Mutating an antibody against an acyl carrier protein

The target is an acyl carrier protein from Hyphomicrobiales: MSEKIEAELRNVLNELGLVQDVAGEVDEDIVFADLNADSLTLMDLCVALEERYDFIVEPADVMKQATLSNLARFIATRRPERA

The starting antibody Fv, numbered sequentially along each chain, is: VH: DVQLQESGPSLVKPSQTLSLTCSVTGDSVTRRIWSWIRKFPGNRLEYMGYVSILAVTGYNPSLKSRISITRDTSKNQYYLDLNSVTTEDTATYYCANHPGDYWGQGTLVTVSA VL: DIVLTQSPATLSVTPGNSVSLSCRASQSILKNLHWYQQKSHESPRLLIKYATERVSGIPSRFRGRGRGTRFRLSINSVETEDFGMYFCQQSSSFPFTFGGGTKLEIK

Backbone model:
Amino acid sequence: MSEKIEAELRNVLNELGLVQDVAGEVDEDIVFADLNADSLTLMDLCVALEERYDFIVEPADVMKQATLSNLARFIATRRPERA
Amino acid sequence: DVQLQESGPSLVKPSQTLSLTCSVTGDSVTRRIWSWIRKFPGNRLEYMGYVSILAVTGYNPSLKSRISITRDTSKNQYYLDLNSVTTEDTATYYCANHPGDYWGQGTLVTVSA
Amino acid sequence: DIVLTQSPATLSVTPGNSVSLSCRASQSILKNLHWYQQKSHESPRLLIKYATERVSGIPSRFRGRGRGTRFRLSINSVETEDFGMYFCQQSSSFPFTFGGGTKLEIK
């Protein structure tokens, strides 16, 4: 489950211009502190996550996960609460 | 090879709406974050607002409800509307991406009765 | 709003000498600081993004460093085309803000 989410997240990051297609990087984790991302680009990421996974995530939540694989696990375990 | 060009009036009367267009070539208006930035007399720069890749907008609180930024994917353009202008809105207006490695040439807008 | 304070306001230099321009933020902005050059009657030109990353096509004599609240732009062996205004901009917290600028002029 989180492997599928991780692949989707890589595509989102690429579409938002936060990562580039590079041979060999598929096996390496992405460390968010190493990306050229500011509050504006992180906002778009959070909007994309909300649209895809139907729950709210803040930029601070992304940075707390530190890596793409951790964020994917965070998403996999979190669901919107049913009313 | 991304190029930006501002267009619109150079003179606007107080209380009117200032409307500017940024024409984008060399990339889709949907693939970048686009900004409006202005430079006042005396070399002070102000970031006015943005429209993001996902069409999220943000506006400088100093402009409150006077500002609107929109984009048109079919024309590959994005726009600035600034309502109820005063002489204090006289400035050179720039469109740019974010972070701004592409800028338009700038357009001087004078607000005068 | 995050205030960016640039110093000095004016820096006079003989071509061939090296200079360092300062930008200080009123609170931590991590590495979300960008440096622009603007010459008379021209649009701003991005030199350095995210504190240290030189933009493609910018000469290697331009170097950025810093993190948190203190940032510097160094120009090694200033050339005549380097004279003009330099602005820092933060993108850590909206609204984004610019510093007041440093004028680099011939001594």

Every structure and effect described here is a prediction, and none rests on a binding measurement.

What does heavy Y50->E/I53->L do to the starting design? The pair is predicted to be harmful. In CDR-H2, heavy Y50 rests against target L40, while heavy I53 touches target L16 and hydrogen-bonds through its backbone to target D44. The variant cannot be placed reliably. Trading an aromatic ring for a negative charge near an acidic target may be costly, but the two mutations cannot be judged separately.

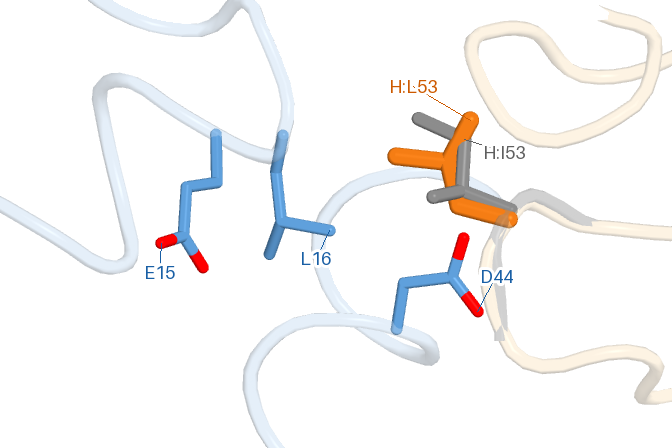
Heavy I53->L is overlaid on the earlier design's pose, with the old side chain gray, the new one orange and target E15, L16 and D44 blue. Here and below, any dashes link polar atoms that lie close in one sampled model; a bond that most other predictions lack is treated as absent in the text.

How does heavy S52->G fare? The predicted effect is negative. This CDR-H2 serine hydrogen-bonds to target D44, and the glycine variant has no dependable pose. Glycine removes the hydroxyl and offers nothing in exchange, and it may also loosen the loop.

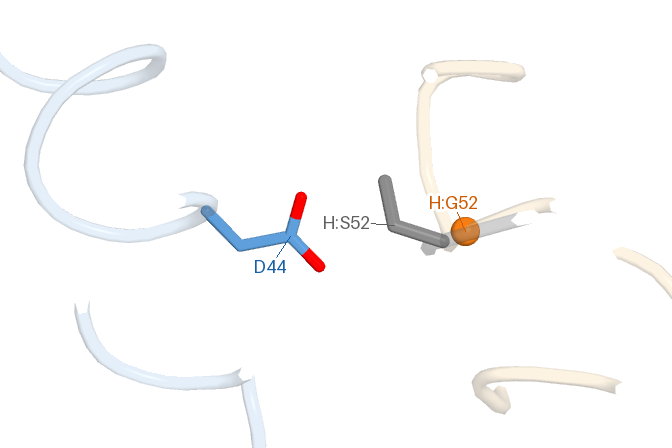
Heavy S52->G is overlaid on the earlier design's pose beside target D44.

What about heavy V56->M? It is predicted to be harmful. The valine, also in CDR-H2, only grazes target D44 and V47. Methionine could reach farther, but the modelled complex becomes uncertain, and such faint original contacts do not explain why.

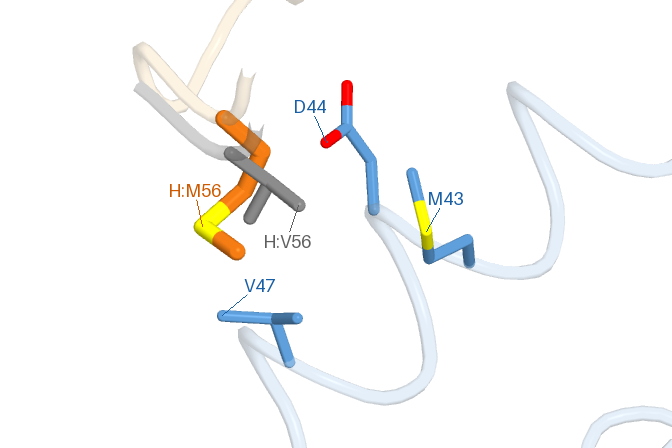
Heavy V56->M is shown with target M43, D44 and V47.

What happens with heavy S52->K? The prediction is negative, and the starting design remains the incumbent. Lysine might seem a natural replacement for a serine bonded to target D44, yet no trustworthy pose emerges. An opposite charge is evidently not enough, perhaps because the lysine's charged tip would sit poorly near target L40 and M43.

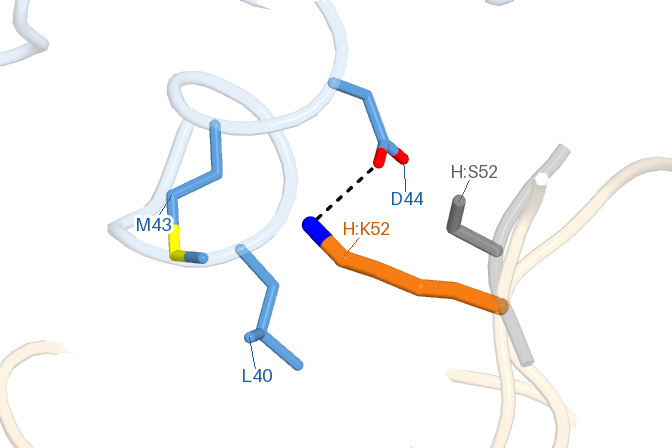
Heavy S52->K is shown with target L40, M43 and D44.

How does heavy L54->K/light N32->F compare? The pair is predicted to be helpful, and both mutations enter the incumbent. Heavy L54 in CDR-H2 lies against the target helix at D44, V47 and A48. Lysine keeps those contacts and adds a touch on target L16, a backbone hydrogen bond to D44 and a salt bridge with E51. Its long stem can cover a greasy surface while its tip meets an acid.

In CDR-L1, light N32 touches target D38, whereas phenylalanine spreads across both A37 and D38. Light K31 also gains a hydrogen bond to the backbone of target L35. Either mutation, or both, could account for the gain.

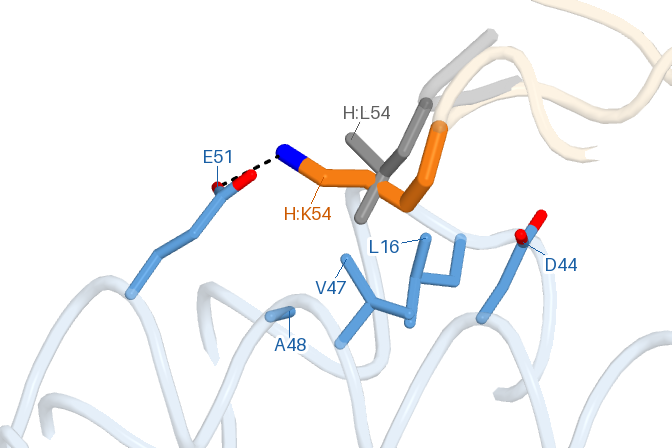
Heavy L54->K is shown with target L16, D44, V47, A48 and E51.

What comes of heavy S52->N/light Y50->W? The predicted effect is strongly negative. In the incumbent, heavy S52 bonds to target D44, and light Y50 in CDR-L2 leans on target N36. Both side chains grow, and the variant has no reliable placement. This round alone cannot say which is responsible.

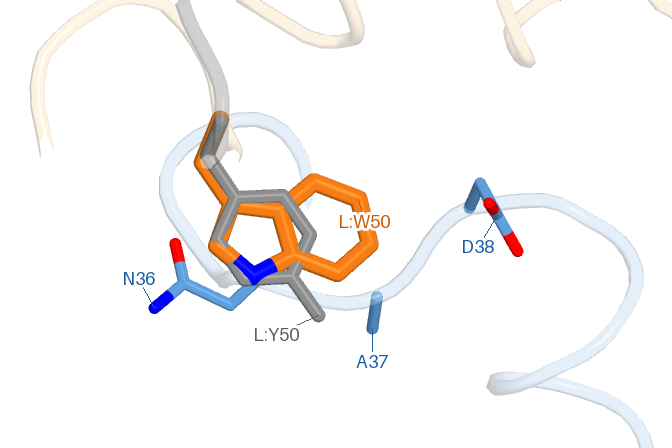
Light Y50->W is shown with target N36, A37 and D38.

And heavy S52->E/light F32->I? This combination is predicted to be very harmful, and its pose is uncertain. Glutamate puts a negative charge where serine bonds to target D44, inviting repulsion. Isoleucine removes the flat ring that covers target A37 and D38. Both are plausible causes.

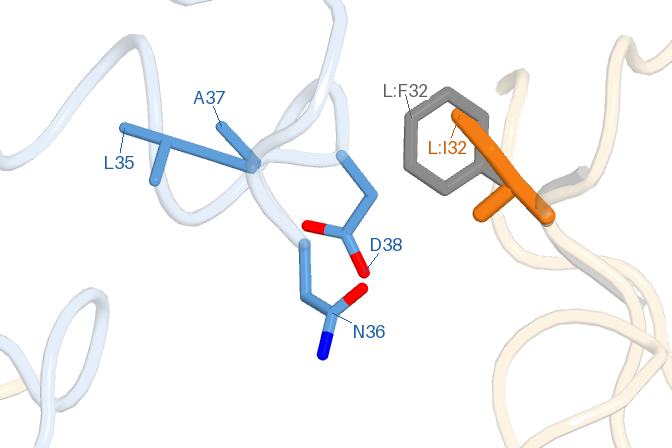
Light F32->I is overlaid on the earlier design's pose beside target L35, N36, A37 and D38.

Where does light E53->D/S91->Y lead? Its predicted effect is negative. Light E53 in CDR-L2 hydrogen-bonds to target N36, which the shorter aspartate hardly reaches. Light S91 in CDR-L3 hydrogen-bonds to target D38, while tyrosine keeps only the packing contact. Heavy Y50 and V56 gain contact with target M43, and heavy H98 with D38, but this apparently does not make up for the lost hydrogen bonds.

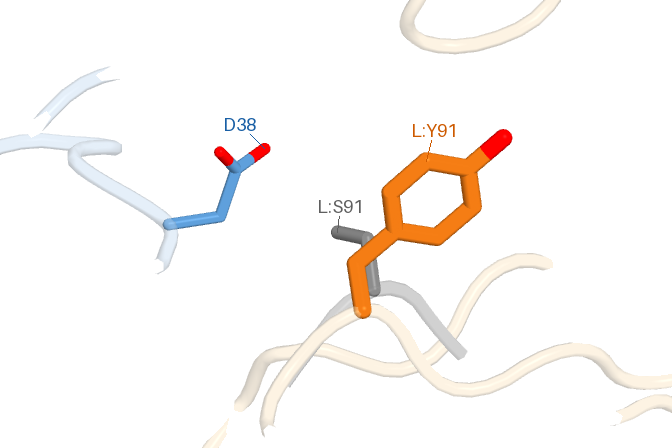
Light S91->Y is shown with target D38.

What is the effect of heavy I53->H? The mutation is predicted to be harmful. Histidine preserves the contact with target L16 and the backbone bond to D44, and it now packs against D44 too. Heavy K54, however, loses its touch on L16. A polar ring may suit that leucine less well than isoleucine does, though the contacts give only a partial explanation.

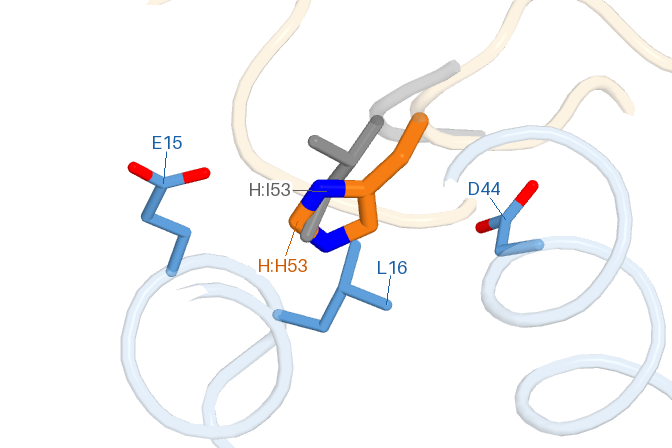
Heavy I53->H is shown with target E15, L16 and D44.

What does heavy S52->L do? The predicted effect is positive, and leucine is carried forward. It gives up the serine's hydrogen bond to target D44 and instead nestles against L40, M43 and D44. Heavy I53 gains contact with target D44, and the light S91 backbone bonds to target S39. The site seems to reward nonpolar filling more than that hydrogen bond, which fits the results with glycine and lysine and the pairs containing asparagine or glutamate.

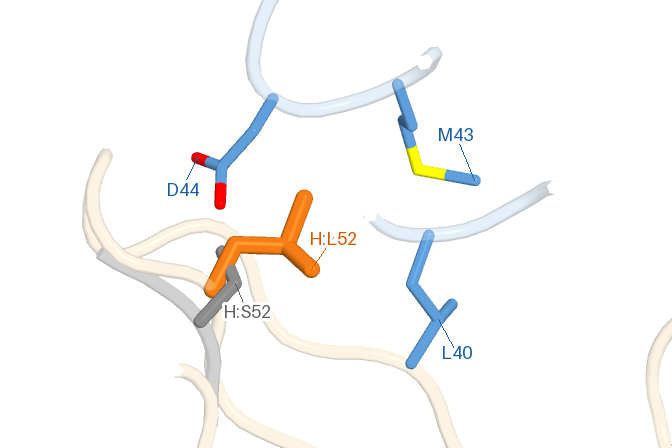
Heavy S52->L is shown with target L40, M43 and D44.

How does heavy L52->A/light F32->I perform? The prediction is strongly negative, with no dependable pose. Alanine is too short to fill the leucine's place against target L40, M43 and D44, and isoleucine again removes the ring over target A37 and D38. Both pairs containing light F32->I fare badly, but each also alters heavy position 52, so its own cost is unknown.

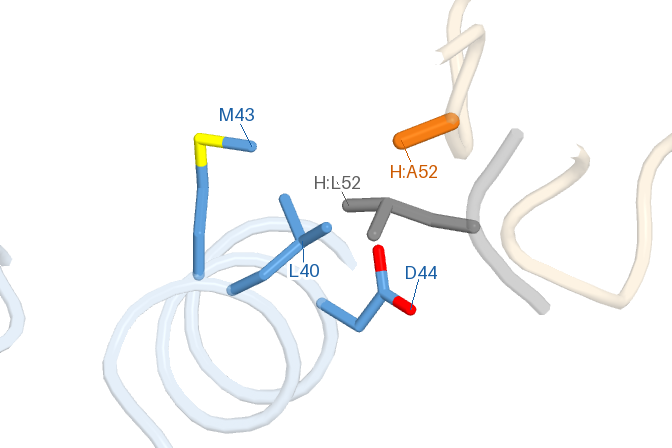
Heavy L52->A is shown with target L40, M43 and D44.

What follows from light F94->L? It is predicted to be harmful. Neither side chain makes lasting contact with the target from this CDR-L3 position, so the contacts offer no explanation. The ring may help support the loop.

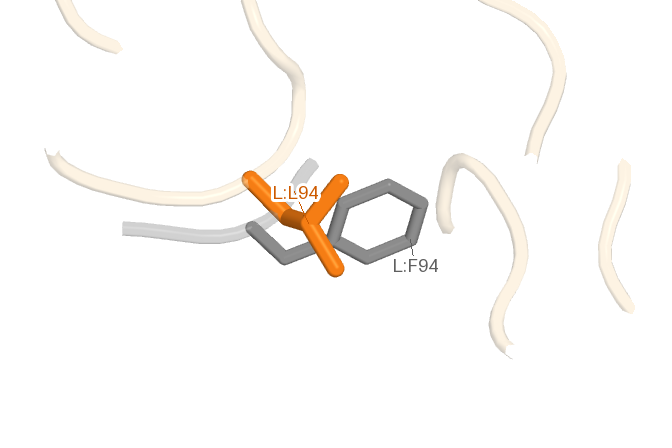
Light F94->L is shown, with no target residue near enough to draw.

What about heavy H98->F? This mutation is predicted to be very harmful. The CDR-H3 histidine hydrogen-bonds to target D38 and touches L40. Phenylalanine lies against both but cannot form the bond. Light Y50 picks up a hydrogen bond to target D38, while light K31 loses its bond to the backbone of target L35. The aspartate seems to need a polar partner at this spot, which a ring of similar size cannot replace.

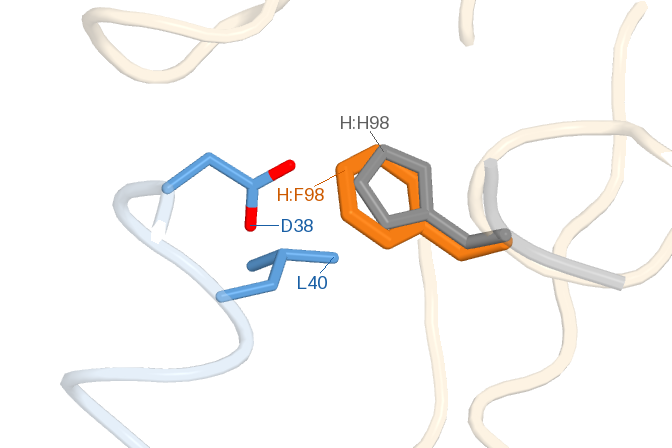
Heavy H98->F is shown with target D38 and L40.

What does light S91->Y do on its own? The predicted effect is negative. Tyrosine still touches target D38, but the serine's hydrogen bond to it disappears, as does the backbone bond to target S39. Light K31 also lets go of the target L35 backbone. A small hydroxyl-bearing residue appears to fit best, and this mutation may explain some or all of the earlier loss alongside light E53->D.

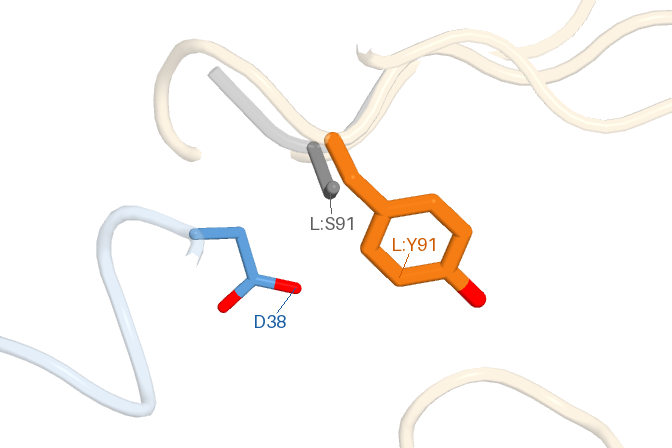
Light S91->Y is shown with target D38.

And light Y50->W by itself? It is predicted to be harmless but no better, so the incumbent keeps tyrosine. Tryptophan retains the contact with target N36 and extends to D38 without evident benefit. This points to heavy S52->N as the likelier problem in their earlier pairing, although the surrounding design has since changed.

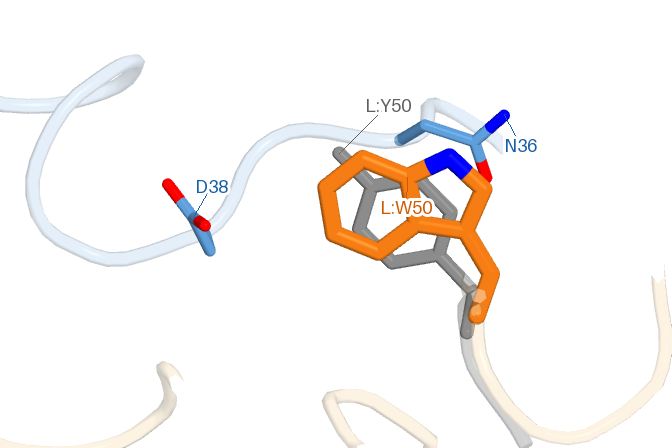
Light Y50->W is shown with target N36 and D38.

How does light F96->L fare? It is predicted to be helpful and joins the incumbent. Both side chains meet target L40 from CDR-L3, and with leucine there, light F32 gains contact with target N36. The smaller nonpolar residue may let the surfaces settle together more comfortably, though the contacts change too little to be sure.

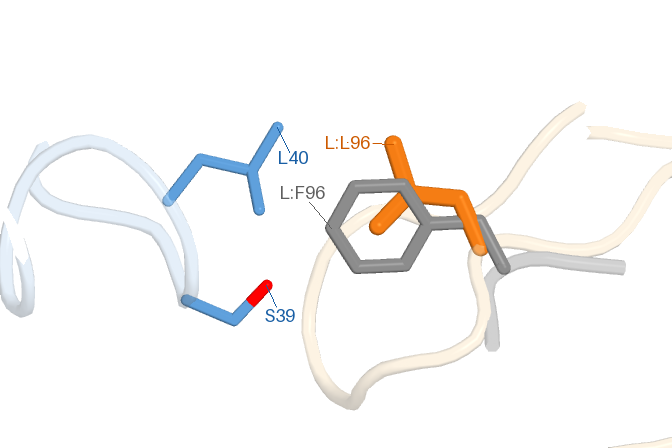
Light F96->L is shown with target S39 and L40.

What is the outcome of light V55->A? The predicted effect is about neutral, and valine stays. Neither residue keeps contact with the target from this CDR-L2 position, which is consistent with the lack of change.

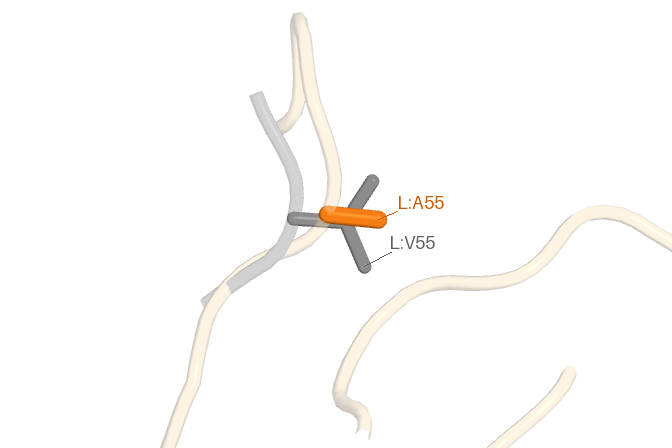
Light V55->A is shown, with no target residue near enough to draw.

Which design is best overall? It carries heavy S52->L/L54->K and light N32->F/F96->L. It is predicted to be far better than the starting design, and its interface is modelled with confidence.

Its sequence is: VH: DVQLQESGPSLVKPSQTLSLTCSVTGDSVTRRIWSWIRKFPGNRLEYMGYVLIKAVTGYNPSLKSRISITRDTSKNQYYLDLNSVTTEDTATYYCANHPGDYWGQGTLVTVSA VL: DIVLTQSPATLSVTPGNSVSLSCRASQSILKFLHWYQQKSHESPRLLIKYATERVSGIPSRFRGRGRGTRFRLSINSVETEDFGMYFCQQSSSFPLTFGGGTKLEIK

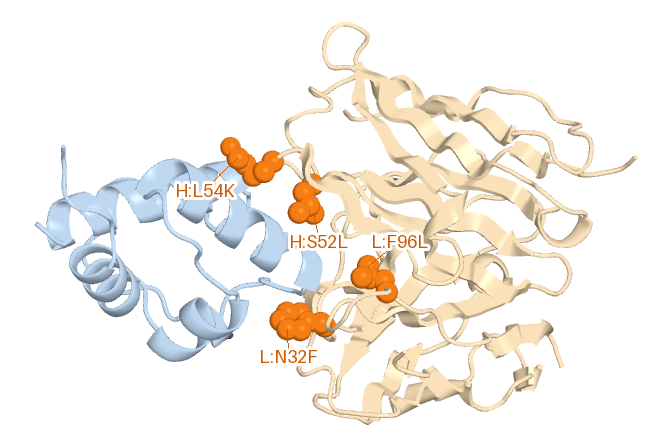
The whole final complex is shown with the target pale blue, the binder pale orange and the side chains that differ from the start as orange spheres.

What does this target want from a binder? Along its helical surface, the predictions favor well-fitted nonpolar side chains. Target L40 is surrounded by heavy I33, Y50, L52 and H98 and light L96. Leucine suits heavy 52, where it also reaches target M43 and D44, and it is preferred to phenylalanine at light 96. Heavy I53 covers target L16, and heavy V56 meets V47. Heavy K54 crosses target V47 and A48 to pair with E51, although its benefit is seen only together with light F32.

At the target loop from L35 to D38, the predictions favor hydrogen-bonding partners flanked by aromatic rings. Heavy H98 and light S91 bond to target D38, with S91 also holding S39. Light K31 and E53 bond to target N36, and K31 reaches the backbone of D34 and L35. Light F32 covers the loop, while light 50 accepts either tyrosine or tryptophan.

The predictions argue against replacing heavy H98 or light S91 with bulky aromatics that lose the bonds to target D38, and against glycine or charged residues at heavy 52. They also disfavor histidine at heavy 53, methionine at heavy 56 and leucine at light 94, even though that last position makes no lasting contact with the target.